The target is an acyl carrier protein from Actinomycetes, possibly a single domain of it. The site is mostly helical, with a greasy surface flanked by charged residues and a neighbouring loop. The binder is a nanobody, numbered sequentially along its chain rather than by an antibody scheme. All structures and binding outcomes here are computed, not measured.

Target sequence: MSEEQWSAAFREILIRHLPMAEAMVEPDAALAGLGLDSLGTVNLVLELEDSLGVSIPDELLVRETFLSAATLWTAVSGLLMEPGHT

Starting nanobody: QVQLQESGGGLVQPGGSLRLSCAASGSFSGSVDKGWYRQAPGKQREPVAISLSDGRTNYAEPVKGRFTISRDNAQNKVYLQMNSLKPEDTAVYYCWLFDVDLGTLSWGQGTQVTVSS

Here is the predicted structure of the unmutated complex.
Amino acid sequence: MSEEQWSAAFREILIRHLPMAEAMVEPDAALAGLGLDSLGTVNLVLELEDSLGVSIPDELLVRETFLSAATLWTAVSGLLMEPGHT
Amino acid sequence: QVQLQESGGGLVQPGGSLRLSCAASGSFSGSVDKGWYRQAPGKQREPVAISLSDGRTNYAEPVKGRFTISRDNAQNKVYLQMNSLKPEDTAVYYCWLFDVDLGTLSWGQGTQVTVSS
């Protein structure tokens, strides 16, 4: 999957888990302000891992990662770029 | 980081019952949401039950009325009572914990539940 395909897939997955989001999510918008709660975070992680083929390590499952679409994409895209990405 | 360990899985006949247990250890606040998800062979992982720190619970439709999530705050455990088990409940069951104050998410290693005659 190309970076453009990964980015598109990521955005489609993300918006499904944001009940207060409209058709677009601003990169810096606070995800909590768009309705992301604990269950939403769990479901988002599961779908990101399953759809993008990543395994998000425990050290990234922290508040800073889920602040915005941009911070979450930074974490996920970093995993996709690693040697031996699974 | 919080470590989670599930137990209580096993082989059971259709219509039977099992109680899963999830023990939490490590550093976490008193405000935690907990839950269970499962993964059946060849399927995506799906949520099963959630217990919010404010006392609310929610269940996935296939398990409503059959499964009950509960807590033991004194022992830092969460339970999943599974009644009227069906073959389609066969899966690895994972617990999770979300520390509401720290914003951290933790997963268990999973326990196998097999429902077969």
């Amino acid at each position: 999957m190309s970076e453009e395909q990964w980015s598109a897939a990521f955005r489609e997955i993300l918006i499904r888990h944001l009940p207060m989001a409209e058709a677009m999510v601003e990169p810096d918008a606070a995800l909590a302000g768009l309705g992301l709660d604990s269950l939403g975070t769990v479901n988002l992680v599961l779908e990101l891992e399953d759809s993008l083929g990543v395994s998000i390590p425990d050290e990234l499952l922290v508040r800073e990662t889920f602040l915005s679409a941009a911070t979450l994409w930074t974490a996920v895209s970093g995993l996709l770029m690693e040697p031996g990405h699974t | 980081q919080v470590q989670l360990q599930e137990s209580g899985g096993g082989l059971v006949q259709p219509g039977g019952s099992l109680r899963l247990s999830c023990a939490a250890s490590g550093s976490f606040s008193g405000s935690v949401d907990k839950g269970w998800y499962r993964q059946a062979p060849g399927k995506q992982r799906e949520p099963v039950a959630i217990s919010l720190s404010d006392g609310r619970t929610n269940y996935a439709e296939p398990v409503k009325g059959r499964f009950t999530i509960s807590r033991d705050n004194a022992q830092n455990k969460v339970y999943l009572q599974m009644n009227s088990l069906k073959p389609e409940d066969t899966a690895v069951y994972y617990c999770w914990l979300f520390d509401v104050d720290l914003g951290t998410l933790s997963w268990g290693q999973g326990t196998q539940v097999t429902v077969s005659s």

At the start, the binder's CDR3 loop lays Trp96 on target Val42, Phe98 on Ser38 and Thr41, and Leu105 on Val42, Val45 and Leu61, while its backbone hydrogen-bonds to target Leu61 and Arg63. Binder Asp33 in CDR1 hydrogen-bonds to Ser38, and Ile50 in CDR2 rests on Leu39. From the framework, Tyr37, Arg45 and Trp107 cover target Leu46, and Arg45 forms salt bridges with Glu49 and Asp50.

Each mutant is compared with the parent sequence, meaning the best design so far.

## Mutant 1: position 105

The predicted affinity conferred by methionine in place of Leu105 trails that of the parent sequence. This CDR3 leucine sits against target Val42, Val45 and Leu61, whereas the mutant cannot be placed reliably on the target. Methionine is also hydrophobic, but its flexible, unbranched chain may fit less snugly.

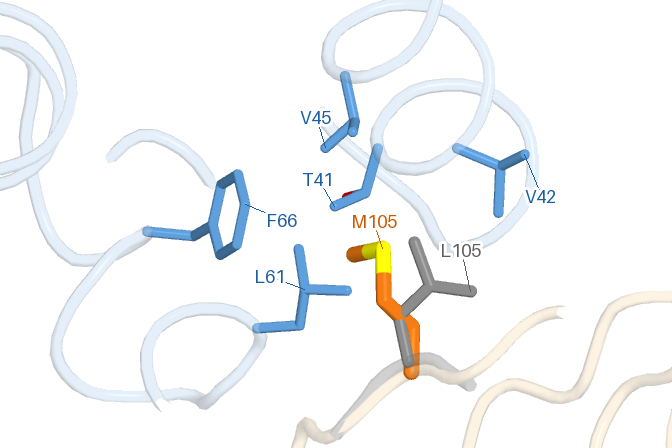
Methionine replaces Leu105 near target Val42, Val45 and Leu61, with the old side chain gray, the new one orange and target residues blue. Each close-up shows one of several predicted models, with close polar atoms joined by dashes; the text goes by what most predictions agree on, which may be fewer bonds.

## Mutant 2: positions 103 and 105

The computed outcome for asparagine in place of Gly103, with isoleucine in place of Leu105, is a loss. In the parent, these CDR3 residues pair backbone to backbone with target Arg63 and Leu61, respectively. The mutant yields no dependable binding geometry, and either mutation could be responsible.

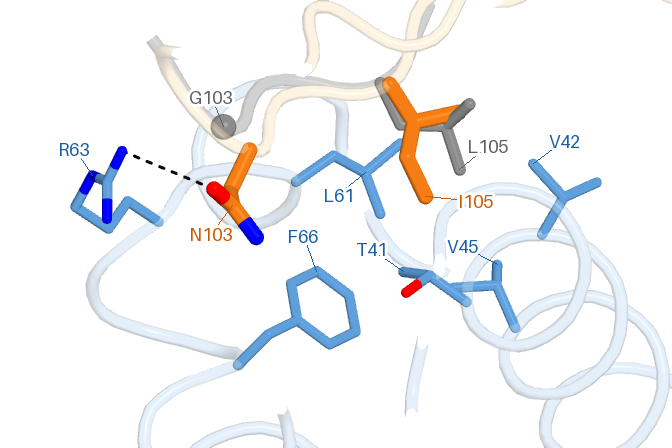
Asparagine at 103 and isoleucine at 105 appear with target Val42, Val45, Leu61 and Arg63.

## Mutant 3: position 101

With valine in place of Asp101, binding is predicted to be comparable. Both residues make a backbone hydrogen bond to target Arg63, which suggests that this CDR3 position contributes through its main chain and has little need of the negative charge. The parent sequence stays.

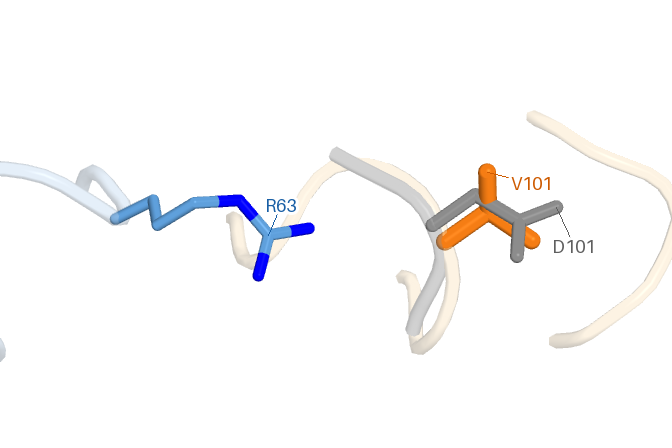
Valine replaces Asp101 beside target Arg63.

## Mutant 4: positions 103 and 104

The mutant with asparagine in place of Gly103 and leucine in place of Thr104 looks, in the model, like a worse binder. The parent's glycine bonds to the backbone of target Arg63 and its threonine leans on Val62, but the mutant's placement is uncertain. Asparagine is shared with mutant 2, though it is never tested alone.

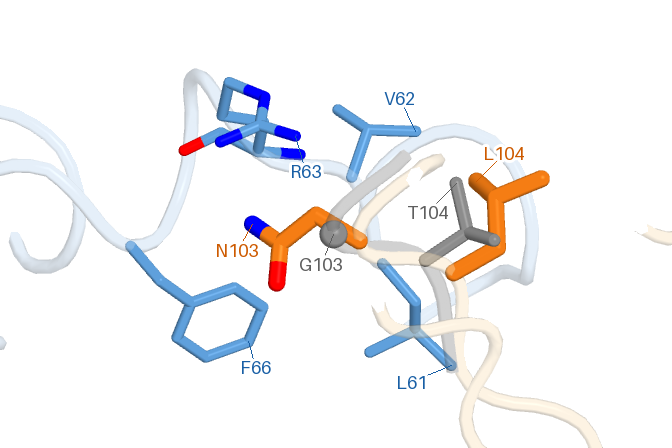
Asparagine at 103 and leucine at 104 are shown near target Val62 and Arg63.

## Mutant 5: position 98

All told, the mutant with leucine in place of Phe98 is predicted to bind more weakly. The ring lies against target Ser38 and Thr41, and without it no trustworthy arrangement emerges. A smaller, non-planar side chain may cover these residues poorly.

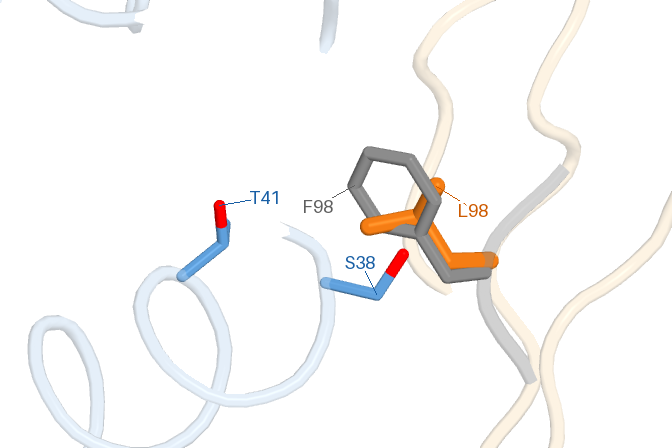
Leucine replaces Phe98 next to target Ser38 and Thr41.

## Mutant 6: positions 98 and 100

The predicted affinity conferred by tyrosine in place of Phe98, with leucine in place of Val100, exceeds that of the parent sequence. Tyrosine keeps the ring on target Ser38 and Thr41, and its hydroxyl may suit those polar neighbours. Where valine only grazes target Arg63, leucine makes a backbone hydrogen bond to it. The credit cannot be divided, and both CDR3 mutations are carried forward.

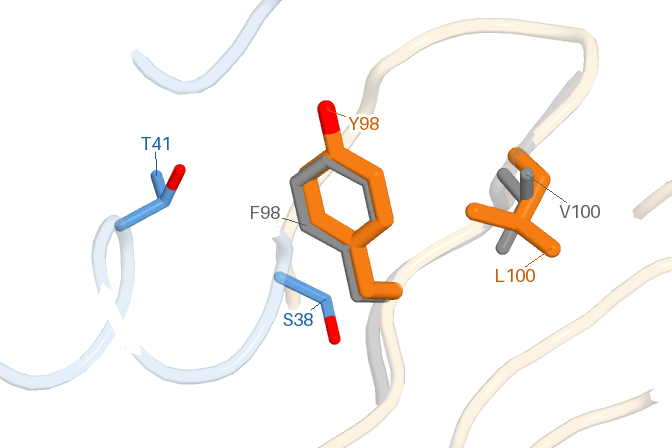
Tyrosine at 98 and leucine at 100 are shown with target Ser38 and Thr41.

## Mutant 7: position 102

For arginine in place of Leu102, the computed outcome is a wash. Either side chain merely brushes target Arg63, so this CDR3 position probably lies too far out for its charge to matter much. Leucine stays.

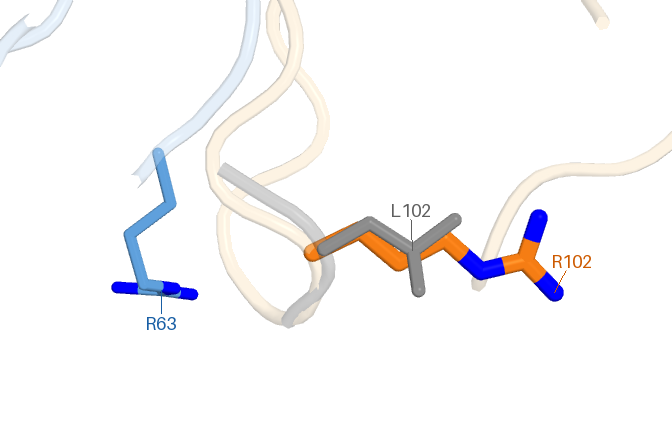
Arginine replaces Leu102 near target Arg63.

## Mutant 8: position 105

With valine in place of Leu105, binding is expected to be poorer. The backbone bond to target Leu61 survives, but the leucine's packing, now against Thr41 and Val42, disappears. Valine seems too short to reach. Since the longer methionine also fares worse, shape appears to matter beyond hydrophobicity.

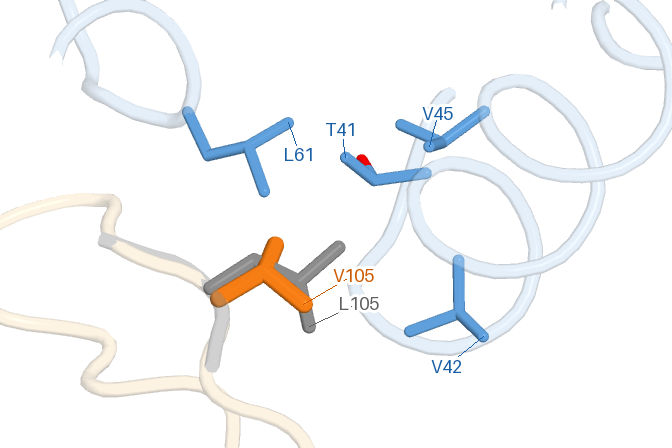
Valine replaces Leu105 among target Thr41, Val42, Val45 and Leu61.

## Mutant 9: position 103

The mutant with methionine in place of Gly103 is modelled as neither a better nor a worse binder. It retains the backbone pairing with target Arg63 and adds side-chain contact with Arg63 and Phe66. There is evidently room here, but filling it brings no clear benefit, and glycine remains.

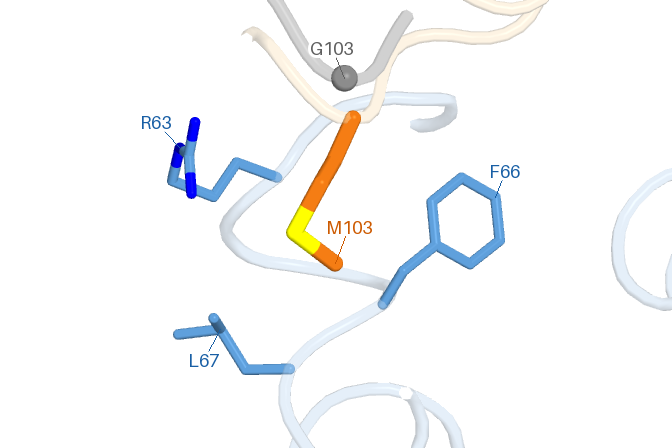
Methionine replaces Gly103 near target Arg63, Phe66 and Leu67.

## Mutant 10: position 52

All told, the mutant with tyrosine in place of Leu52 is predicted to bind more strongly. This CDR2 leucine has no consistent contact with the target, while tyrosine just reaches Ser38 and Leu39. The longer side chain may help cover the interface's edge, although so light a touch is only a partial explanation. Tyr52 joins the parent sequence.

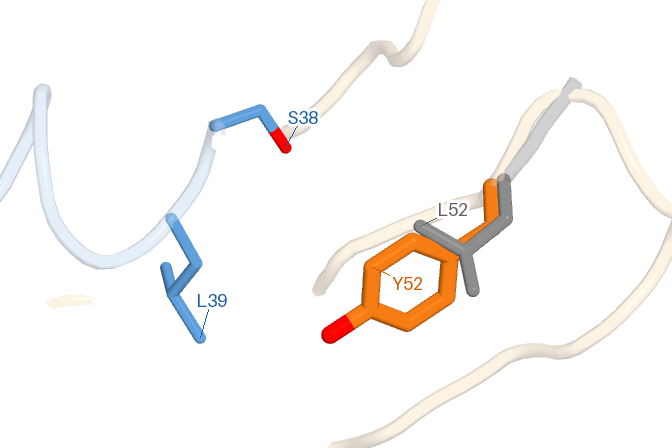
Tyrosine replaces Leu52 near target Ser38 and Leu39.

## Mutant 11: position 100

The computed affinity conferred by aspartate in place of Leu100 falls short of the parent's. Both make the backbone hydrogen bond to target Arg63, so the contacts do not explain the difference.

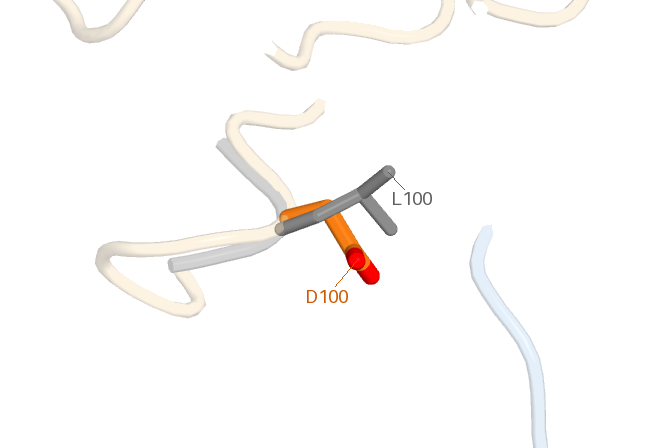
Aspartate replaces Leu100, with no target residue close enough to be drawn.

## Mutant 12: positions 33 and 50

For tyrosine in place of Asp33, with valine in place of Ile50, the predicted outcome is a large loss. In the parent, Asp33 nestles against target Ser38 and hydrogen-bonds to it, while Ile50 lightly touches Ser38 and Leu39. The mutant has no reliable placement. A bulky ring could disrupt the close polar contact, but the shortening at 50 may also contribute.

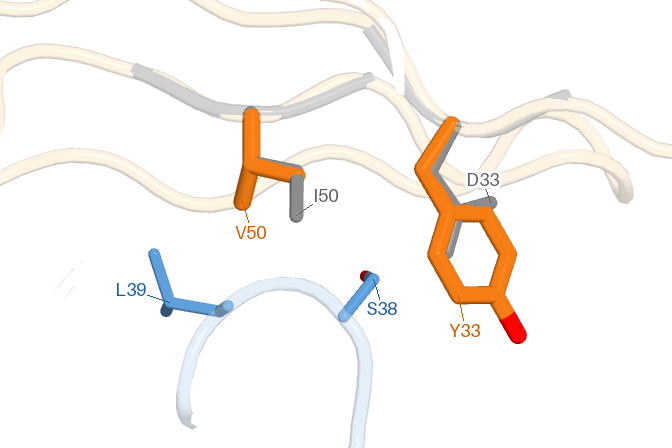
Tyrosine at 33 and valine at 50 are laid onto the parent's pose beside target Ser38 and Leu39.

## Mutant 13: positions 52 and 103

With phenylalanine in place of Tyr52 and arginine in place of Gly103, binding is predicted to be far poorer. Phenylalanine loses the light contact with target Ser38 and Leu39. Arginine keeps the backbone pairing but presses its positive charge close to target Arg63. Repulsion is plausible, since neutral methionine is tolerated there, but the missing hydroxyl at 52 may matter too.

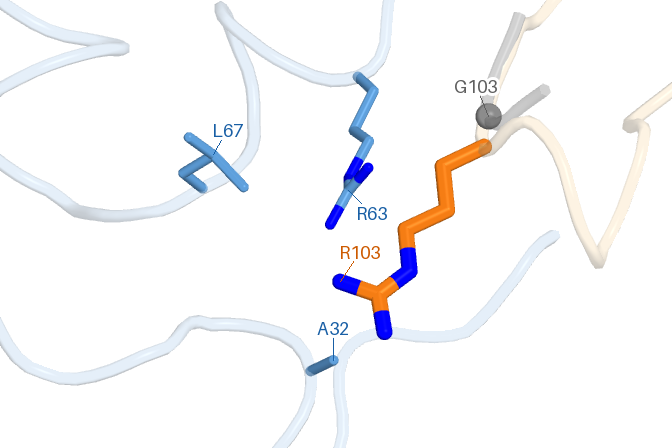
Arginine replaces Gly103 near target Ala32, Arg63 and Leu67.

## Mutant 14: position 34

The mutant with arginine in place of Lys34 looks, in the model, like a better binder. Neither residue at this CDR1 position holds a lasting contact with the target, so any effect is presumably indirect. Arg34 is carried forward.

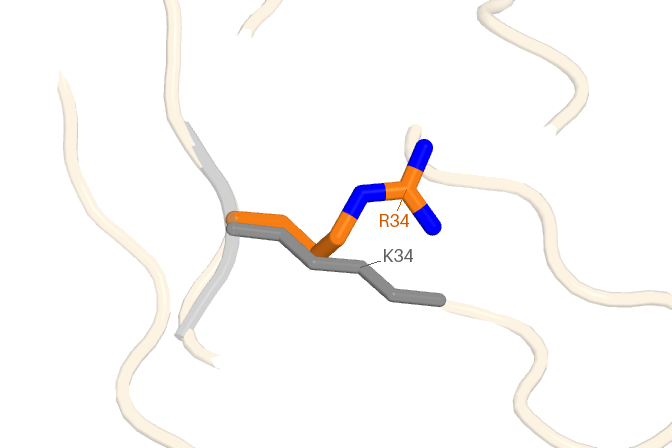
Arginine replaces Lys34, with no target residue near enough to show.

## Mutant 15: positions 96 and 103

All told, the mutant with glycine in place of Trp96 and tyrosine in place of Gly103 is predicted to bind much more weakly. The parent has Trp96 on target Val42 and Gly103 paired with Arg63, whereas the mutant cannot be positioned with confidence. Removing the tryptophan may leave a hydrophobic gap, though the added bulk at 103 could share the blame.

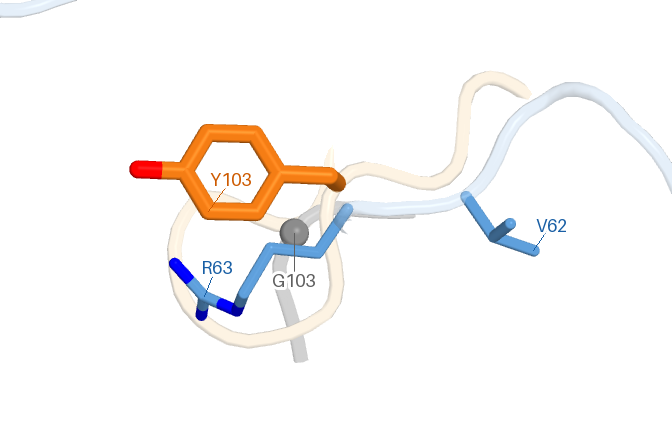
Tyrosine at 103 is laid onto the parent's pose near target Val62 and Arg63.

## Mutant 16: position 98

The predicted affinity conferred by tryptophan in place of Tyr98 trails that of the parent sequence. It still covers target Ser38 and Thr41, but binder Thr104 leaves target Val62 while binder Leu105 gains contact with Leu61. The larger ring may shift CDR3. Together with the leucine result, this points to a preference for a single aromatic ring.

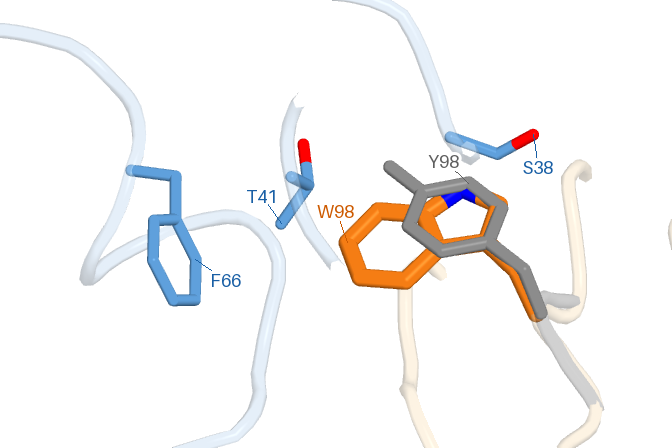
Tryptophan replaces Tyr98 near target Ser38, Thr41 and Phe66.

## Mutant 17: positions 52 and 96

For leucine in place of Tyr52, with glutamate in place of Trp96, the computed outcome is a loss. Leucine undoes the mutation from mutant 10 and loses touch with target Ser38 and Leu39. Glutamate, a poor chemical match for target Val42, only skims it. Binder Leu105 gains contact with Leu61, but Asp33 stops packing against Ser38, and Arg45 loses its salt bridges to target Glu49 and Asp50. Both mutations may contribute.

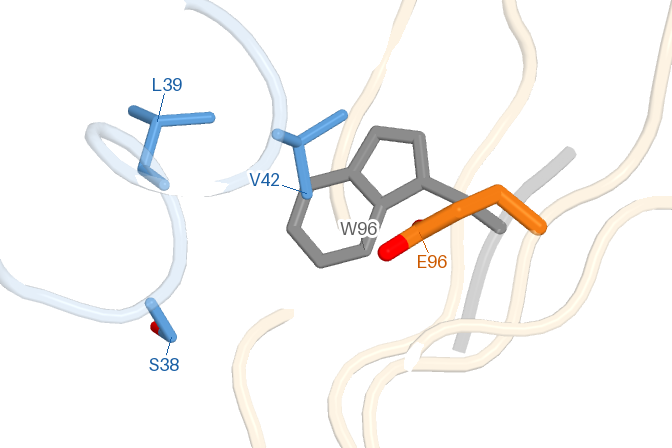
Glutamate replaces Trp96 near target Ser38, Leu39 and Val42.

## What the target wants

The best design overall is mutant 14, carrying Arg34, Tyr52, Tyr98 and Leu100. It is predicted to bind far better than the start, with moderate confidence in its modelled interface.

Final nanobody: QVQLQESGGGLVQPGGSLRLSCAASGSFSGSVDRGWYRQAPGKQREPVAISYSDGRTNYAEPVKGRFTISRDNAQNKVYLQMNSLKPEDTAVYYCWLYDLDLGTLSWGQGTQVTVSS

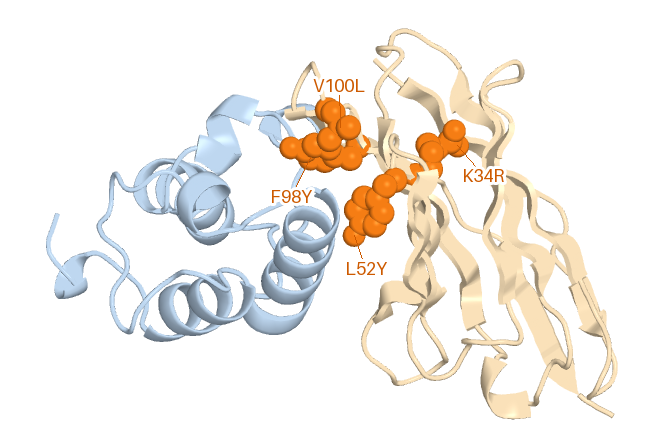
The final complex shows the target in pale blue, the binder in pale orange and the side chains that differ from the start as orange spheres.

The predictions favor hydrophobic cover for target Val42, Val45, Leu46 and Leu61, supplied by binder Trp96, Leu105, Tyr37 and Trp107. They favor a single aromatic ring at binder position 98, over target Ser38 and Thr41, and a CDR3 backbone that pairs with Leu61 and Arg63. Around the edge, the best model keeps Asp33 bonded to target Ser38, Ile50 on Leu39, Thr104 on Val62 and Arg45 facing Glu49 and Asp50. Of the residues named here, Tyr37, Arg45 and Trp107 are never varied.

Tyr52, Arg34 and Leu100 are also preferred, for less obvious reasons, while positions 101 and 102 tolerate the substitutions tried. The predictions disfavor methionine or valine at 105, leucine or tryptophan at 98, and aspartate at 100. More tentatively, because the evidence comes from paired mutations, they argue against removing Trp96, putting a bulky ring at 33, or placing a positive charge at 103 beside target Arg63.